Side-chain changes in a minibinder for an SCP-2 family protein

The surface covered by the binder was mostly helical, with a hydrophobic patch bordered by arginine and lysine side chains. It belonged to an SCP-2 sterol transfer family protein from Actinomycetes. Every structure and binding outcome described here was computed, not measured.

Target sequence: MAETMSVDEIVGELREMIEVSLRNPTTLRRLLGNSIVIQYQFVRPGGDVVPYVLTVADGRGGVEPGEVPEQDADLVIRTEPITQHRITSGELGGREAVVSGMLDIRKAPSMPKLVFLRSMFNQYKKARLRADPPDGDGCAVETSGRLGRRGKGGTE

Starting binder sequence: SEARLRRLDELFRLMVRAADNGEPVSRLEALKREYMRVAEEIPPEARERFEKILVEGISDDDPAPQ

In silico complex, binder last:
Amino acid sequence: MAETMSVDEIVGELREMIEVSLRNPTTLRRLLGNSIVIQYQFVRPGGDVVPYVLTVADGRGGVEPGEVPEQDADLVIRTEPITQHRITSGELGGREAVVSGMLDIRKAPSMPKLVFLRSMFNQYKKARLRADPPDGDGCAVETSGRLGRRGKGGTE
Amino acid sequence: SEARLRRLDELFRLMVRAADNGEPVSRLEALKREYMRVAEEIPPEARERFEKILVEGISDDDPAPQ
């Protein structure tokens, strides 16, 4: 059912990414570039471009419809919602998407802001994997669990 | 030159790890200064290609190789 994705759905995922990342106090301390503005240009199946701006500053963030002047954006990305979803989820490599023409990076951030963005994506991917483990990485298997395993600690 | 690009890649990864781990700002600033120092010794075209690859891999699990 997931070969398409609406703009509203990818915007919701981006908002979740911001919320998850900003709850981590280490993210709030990143100071090499303490603000970021990403201009998304989402392309719908009919070719319409729907612009959204992601901002993170002063420990807060959001994703709102609209555009900023290119000089005010740190990163400008043009892509389909489903492509961005697959990149964010790790199903599609960003470089692979660029080479295949599915992702167009129209402006790139400075190195300090890139470090911040990379850390934010790292934290989001870790949080999402814990929330939706691929194979019952939750509690069911750890029967294991009681652990009395191995004792005691296969230590070792 | 390739050794210097590998050093930039290493420094980028160290900065990301420091950000992930909440290390002190002074640590991040020192890594940034070293990055800039090494980058000044690389031809601009090679640096731009390298940095473009880093941007393209922003959500990937490992840094893009040079």
């Amino acid at each position: 059912m997931a070969e398409t994705m609406s703009v509203d759905e990818i915007v919701g995922e981006l908002r979740e990414m911001i919320e998850v990342s900003l709850r981590n106090p280490t993210t709030l301390r990143r100071l090499l570039g303490n603000s970021i503005v990403i201009q998304y240009q989402f392309v719908r199946p009919g070719g319409d471009v729907v612009p959204y701006v992601l901002t993170v500053a002063d420990g807060r963030g959001g994703v709102e419809p609209g555009e900023v002047p290119e000089q005010d954006a740190d990163l400008v990305i043009r892509t389909e919602p489903i492509t961005q979803h697959r990149i964010t989820s790790g199903e599609l490599g960003g470089r692979e998407a660029v080479v295949s023409g599915m992702l167009d990076i129209r402006k790139a951030p400075s190195m300090p802001k890139l470090v911040f963005l990379r850390s934010m994506f790292n934290q989001y991917k870790k949080a999402r994997l814990r929330a939706d483990p691929p194979d019952g990485d939750g509690c069911a298997v750890e029967t294991s669990g009681r652990l009395g395993r191995r004792g005691k600690g296969g230590t070792e | 030159s390739e050794a210097r690009l590998r050093r930039l890649d290493e420094l980028f990864r160290l900065m990301v790890r420091a950000a992930d781990n909440g290390e002190p700002v002074s640590r991040l600033e020192a890594l940034k200064r070293e990055y800039m120092r090494v980058a000044e010794e690389i031809p601009p075209e090679a640096r731009e290609r390298f940095e473009k690859i880093l941007v393209e891999g922003i959500s990937d699990d490992d840094p893009a190789p040079q």

The binder had 66 residues, and all three of its helices touched the target, as did the loop after the third. Each mutant was made from the working design, the best sequence up to that point, and compared with it.

1. The first mutant changed V to M at position 55 and I to W at position 58, both in helix 3. V55 had touched target I105, A108, P109 and L114, while I58 had rested against target L114, L117, R118 and F121. Predicted binding was essentially unchanged. M55 lost target L114, and W58 lay against target L75, I77 and F121, giving up a backbone hydrogen bond to R118. Gains may have offset losses, and the starting sequence remained the working design.

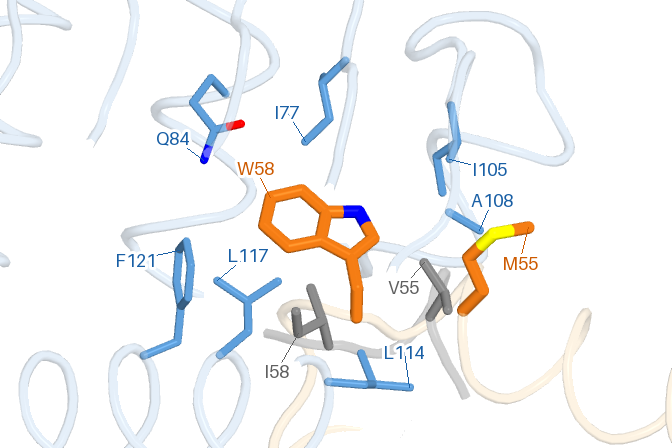
V to M at position 55 and I to W at position 58, with old side chains gray, new ones orange, and target residues including I77, I105 and F121 blue. Throughout, dashed lines are the polar contacts of just the one model drawn; the text follows the consensus of the predictions, so the two can differ.

2. Also in helix 3, L to F at position 54 was paired with E to D at position 56. L54 had touched target L114, and E56 had lain against target R95 and V98, sharing a backbone hydrogen bond with R95. Predicted binding was greatly reduced. The binder could not be placed reliably, and the effects of the larger ring and the shorter acid could not be separated.

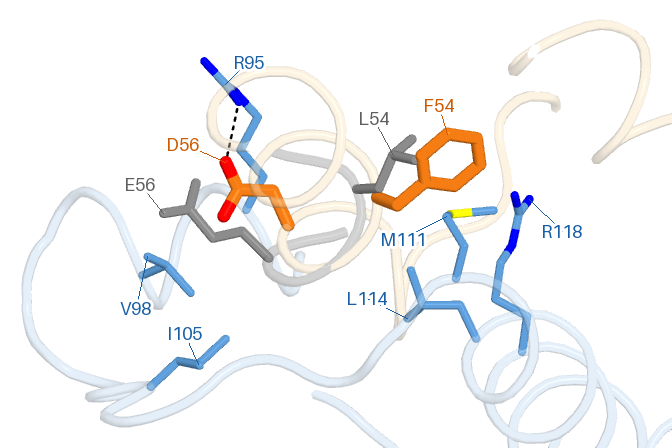
L to F at position 54 and E to D at position 56, with target R95, V98 and L114.

3. A single change, L to W at position 54, replaced the same leucine beside target L114. It sharply reduced predicted binding, leaving no trustworthy model of the complex. The bulky indole probably did not fit the space that leucine had occupied.

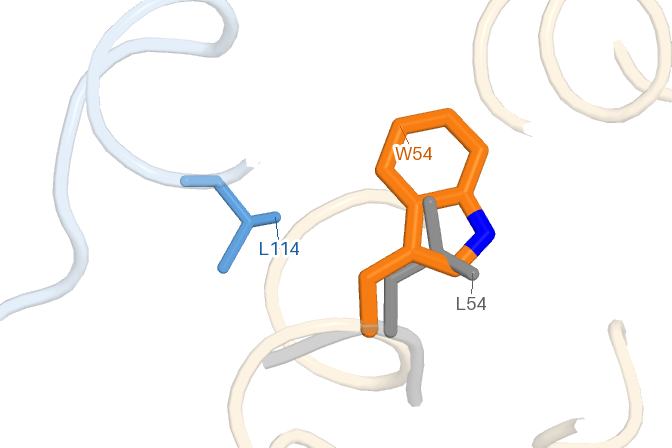
L to W at position 54, with target L114.

4. Changing E to V at position 56 replaced the glutamate that had met target R95 and V98. The reduction in predicted binding was large. V56 touched target G94 and L103 instead, without the backbone hydrogen bond to R95, and binder I58 and S59 each lost a contact. A short, branched side chain may have held this stretch of backbone less well against the target.

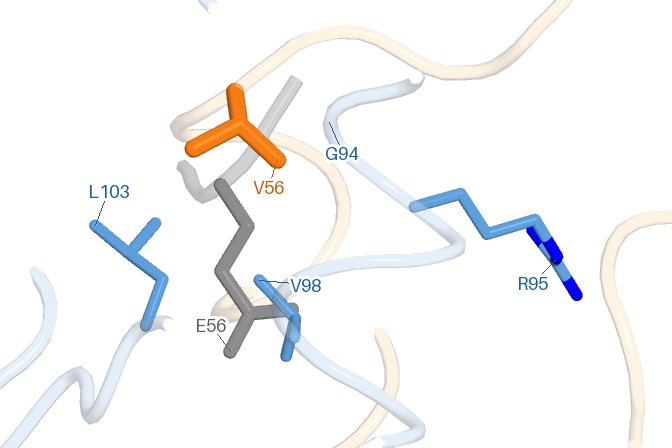
E to V at position 56, with target G94, R95, V98 and L103 and the old binder overlaid on the new pose.

5. In the loop after helix 3 came S to D at position 59. The serine had touched target I87 and F121, with its backbone hydrogen-bonded to target K125. Predicted binding stayed about the same. D59 met target G93 and F121 and bonded to the backbone of target G94, while binder D60 lost its own bond there. One aspartate seemed to stand in for another, and the change was not kept.

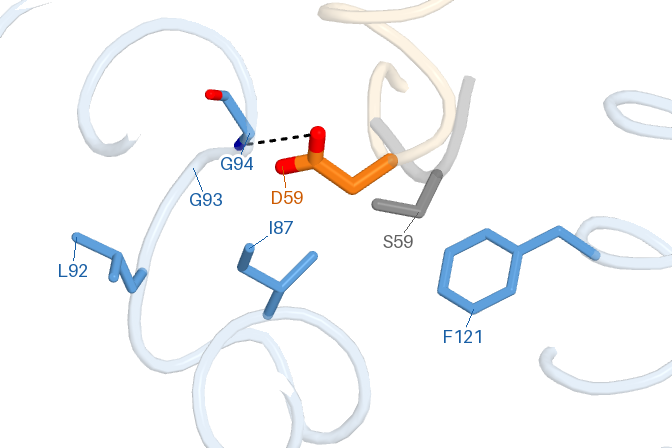
S to D at position 59, with target I87, G93, G94 and F121.

6. This mutant combined A to R at position 19, in helix 1, with E to D at position 56. A19 had only grazed target T26, R30, V115 and S119, whereas E56 had rested on target R95 and V98. Predicted binding was strongly reduced, and no dependable arrangement emerged. Arginine may have crowded the interface, but the shortened acid could also have been responsible.

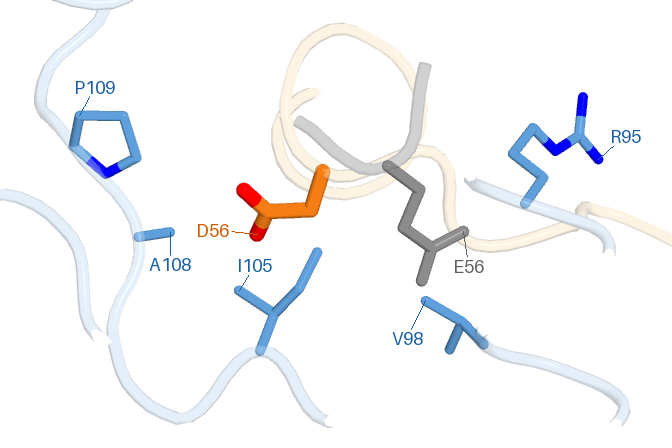
E to D at position 56, with target R95 and V98 and the mutant overlaid on the earlier pose.

7. Helix 1 received F to Q at position 12 and A to Q at position 19. F12 had covered target L114 and V115, while A19 had made only glancing contacts. The pair reduced predicted binding severely, and the binder's placement became uncertain. A polar amide was plausibly a poor substitute for a ring on a hydrophobic patch, although neither change was tested alone.

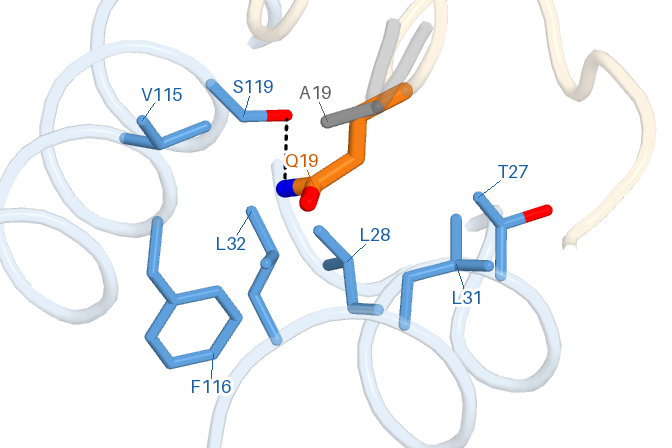
A to Q at position 19, with target T27, L28, V115 and S119.

8. In helix 3, L to Y at position 54 accompanied G to E at position 57. L54 had touched target L114, and the G57 backbone had hydrogen-bonded to target R118. Predicted binding fell steeply. The binder shifted, Y54 met target M111, and E57 found no stable partner, while helix 1 lost contacts with target L114 and V115. Added bulk at either position may have displaced the binder.

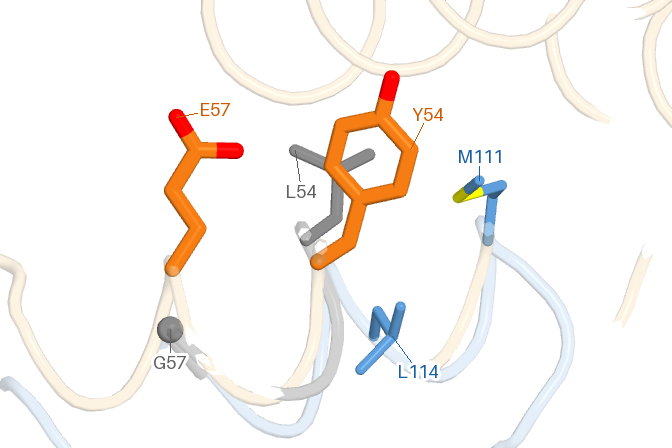
L to Y at position 54 and G to E at position 57, with target M111 and L114.

9. The change V to L at position 55 lengthened the helix 3 side chain facing target I105, A108, P109 and L114. Predicted binding improved. L55 kept all of those partners and also reached L75, on a target strand. Leucine appeared to fill this hydrophobic recess while holding on to target L114, which methionine had not done in the first mutant. This became the working design.

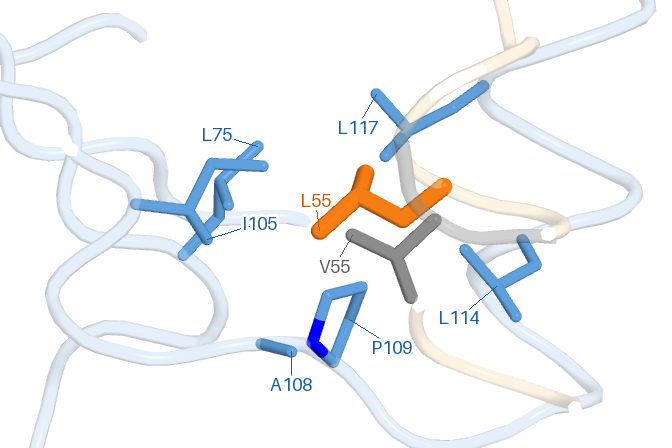
V to L at position 55, with target L75, I105, A108, P109 and L114.

10. In the loop after helix 1, G to L at position 22 added a side chain where glycine had brushed target T27 and R30. There was no appreciable change in predicted binding. L22 touched target T26, a contact perhaps too peripheral to matter, and the working design kept its glycine.

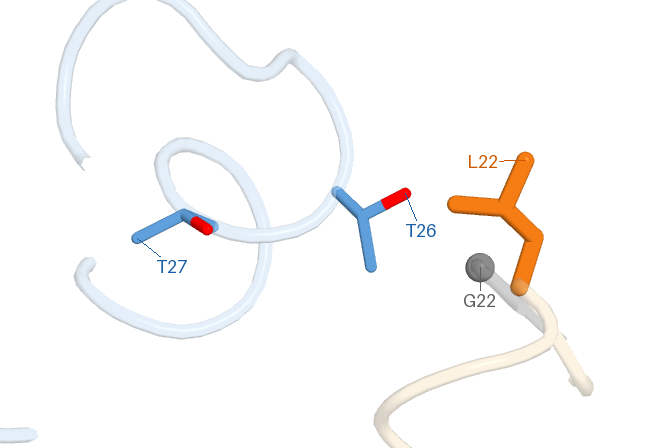
G to L at position 22, with target T26 and T27.

11. Next came E to M at position 56 with D to E at position 61. E56 had contacted target R95 and V98, and D61, in the loop after helix 3, had formed a salt bridge with target K125. Predicted binding was much reduced. M56 kept both neighbours but lost the backbone hydrogen bond to target R95, and E61 paired with target R118 instead of K125. Either disturbance could have explained the loss.

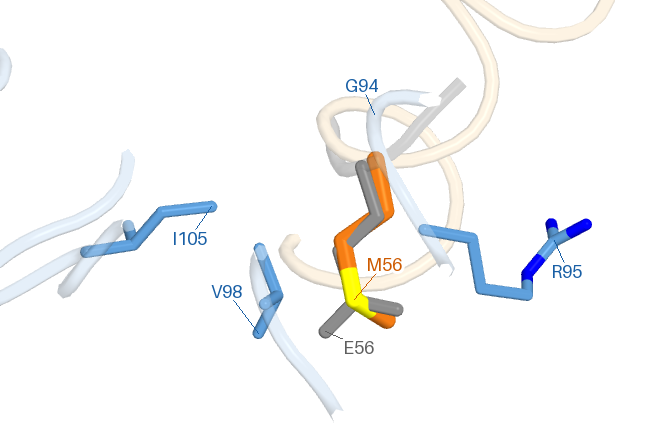
E to M at position 56, with target G94, R95, V98 and I105.

12. Changing F to G at position 12 removed the helix 1 ring that lay against target L114, V115 and R118. Predicted binding dropped drastically, with no reliable bound position. Glycine offered no side chain to bury and also tends to destabilize helices, so both packing and folding may have suffered.

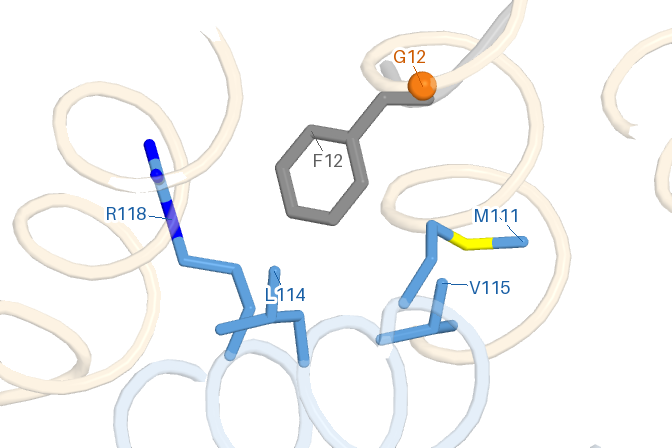
F to G at position 12, with target L114, V115 and R118 and the mutant overlaid on the earlier pose.

13. Two helix 3 neighbours changed together, G to Y at position 57 and I to Q at position 58. Both backbones had hydrogen-bonded to target R118, and I58 had also touched target L114, L117 and F121. The result was a large reduction in predicted binding. The model was too uncertain to define new contacts, so crowding by tyrosine and the loss of a hydrophobic side chain both remained possible causes.

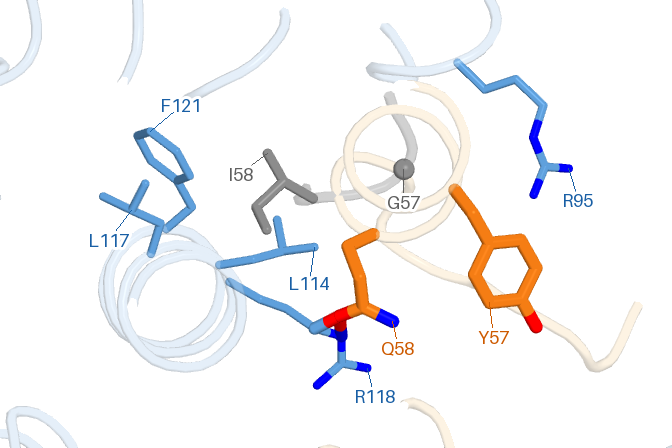
G to Y at position 57 and I to Q at position 58, with target L117, R118 and F121.

14. Another mutant joined E to D at position 23, in the first loop, with Y to M at position 35, in helix 2. E23 had skimmed target R30, and Y35 had rested on target M111. Together they improved predicted binding. D23 had no consistent partner, but M35 spanned target M111, P112 and V115. Binder L8 and F50 gained contact with target M111 as binder M15 lost it, and binder M36 reached target P112. Flexible methionine may have let the helices settle closer, though its contribution was not isolated. Both changes were carried forward.

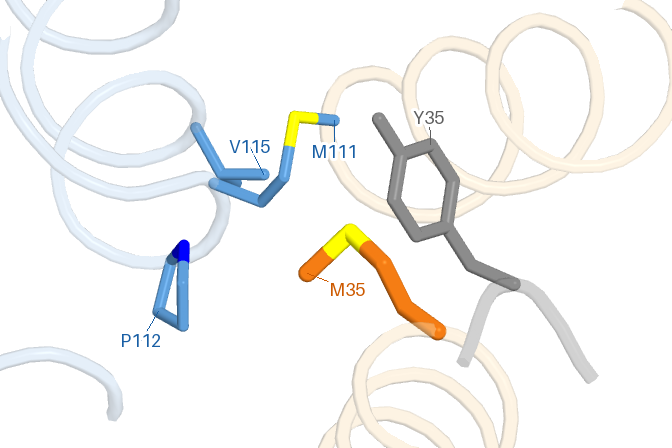
Y to M at position 35, with target M111, P112 and V115.

15. Two rings were replaced, F to M at position 12 in helix 1 and F to K at position 50 in helix 3. F12 had covered target M111, L114, V115 and R118, and F50 had touched target M111. Predicted binding was heavily reduced. The binder moved, M12 lost target R118, K50 made no lasting contact, and binder D20 lost its hydrogen bond to target S119. One or both rings had probably helped seat the binder on the hydrophobic patch.

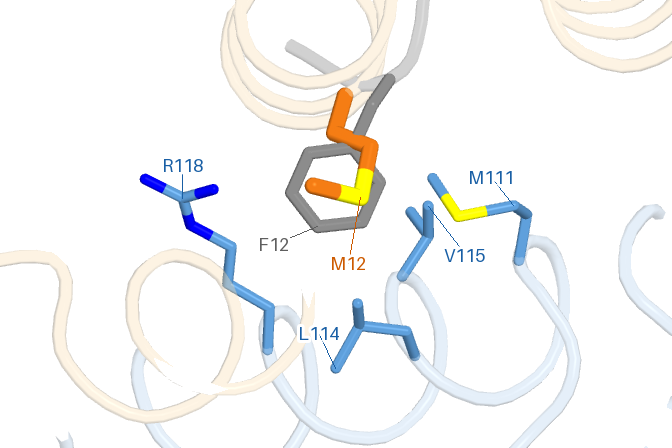
F to M at position 12, with target M111, L114, V115 and R118.

16. The loop change G to T at position 22 came with R to L at position 47, in helix 3. G22 had lightly touched target T26 and T27, and R47 had no regular target contact. Predicted binding was improved, and both changes were kept. T22 lay against target T26 and R30, with a backbone hydrogen bond to R30, while L47 just reached target M111. Binder L55 lost target A108, and binder S59 lost its bond to target K125. The new loop contacts may have helped, as may removing a positive charge near a basic surface, but neither change could be credited alone.

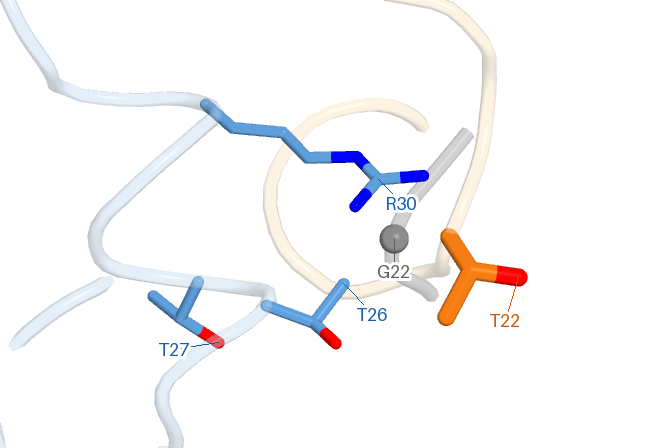
G to T at position 22, with target T26, T27 and R30.

That mutant was the best design overall, with predicted binding greatly improved over the start. It carried G to T at position 22, E to D at position 23, Y to M at position 35, R to L at position 47 and V to L at position 55.

Final binder sequence: SEARLRRLDELFRLMVRAADNTDPVSRLEALKREMMRVAEEIPPEALERFEKILLEGISDDDPAPQ

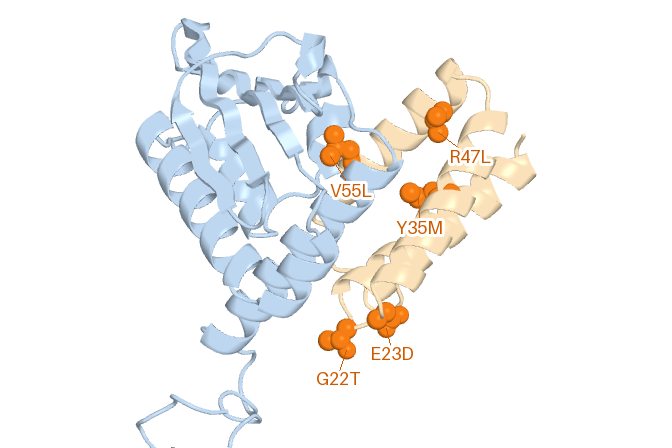
The whole final complex, with the target pale blue, the binder pale orange, and side chains that differ from the start as orange spheres.

The predictions favored close hydrophobic cover over target M111, P112, L114 and V115, supplied chiefly by binder F12, V16, M35, F50 and L54. They preferred leucine at position 55, reaching target L75 and I105. Position 58 held isoleucine against target L117 and R118, and tolerated tryptophan in one paired change. Around this centre, the favored design made polar contacts from binder D20 to target S119 and N122, from the backbone of binder T22 and D23 to target R30, and from the backbone of binder G57 and I58 to target R118. The binder acids E56 and D61 paired with target R95 and K125, respectively.

The clearest things to avoid were glycine at position 12, tryptophan at 54 and valine at 56, each of which greatly reduced predicted binding on its own. Paired changes argued less directly against other replacements at those sites, larger residues at 19 and 57, lysine at 50, glutamine at 58 and glutamate at 61. Overall, the predictions favored keeping the ring at 12, the leucine at 54 and the glutamate at 56, with medium-sized hydrophobic side chains filling out the contact surface.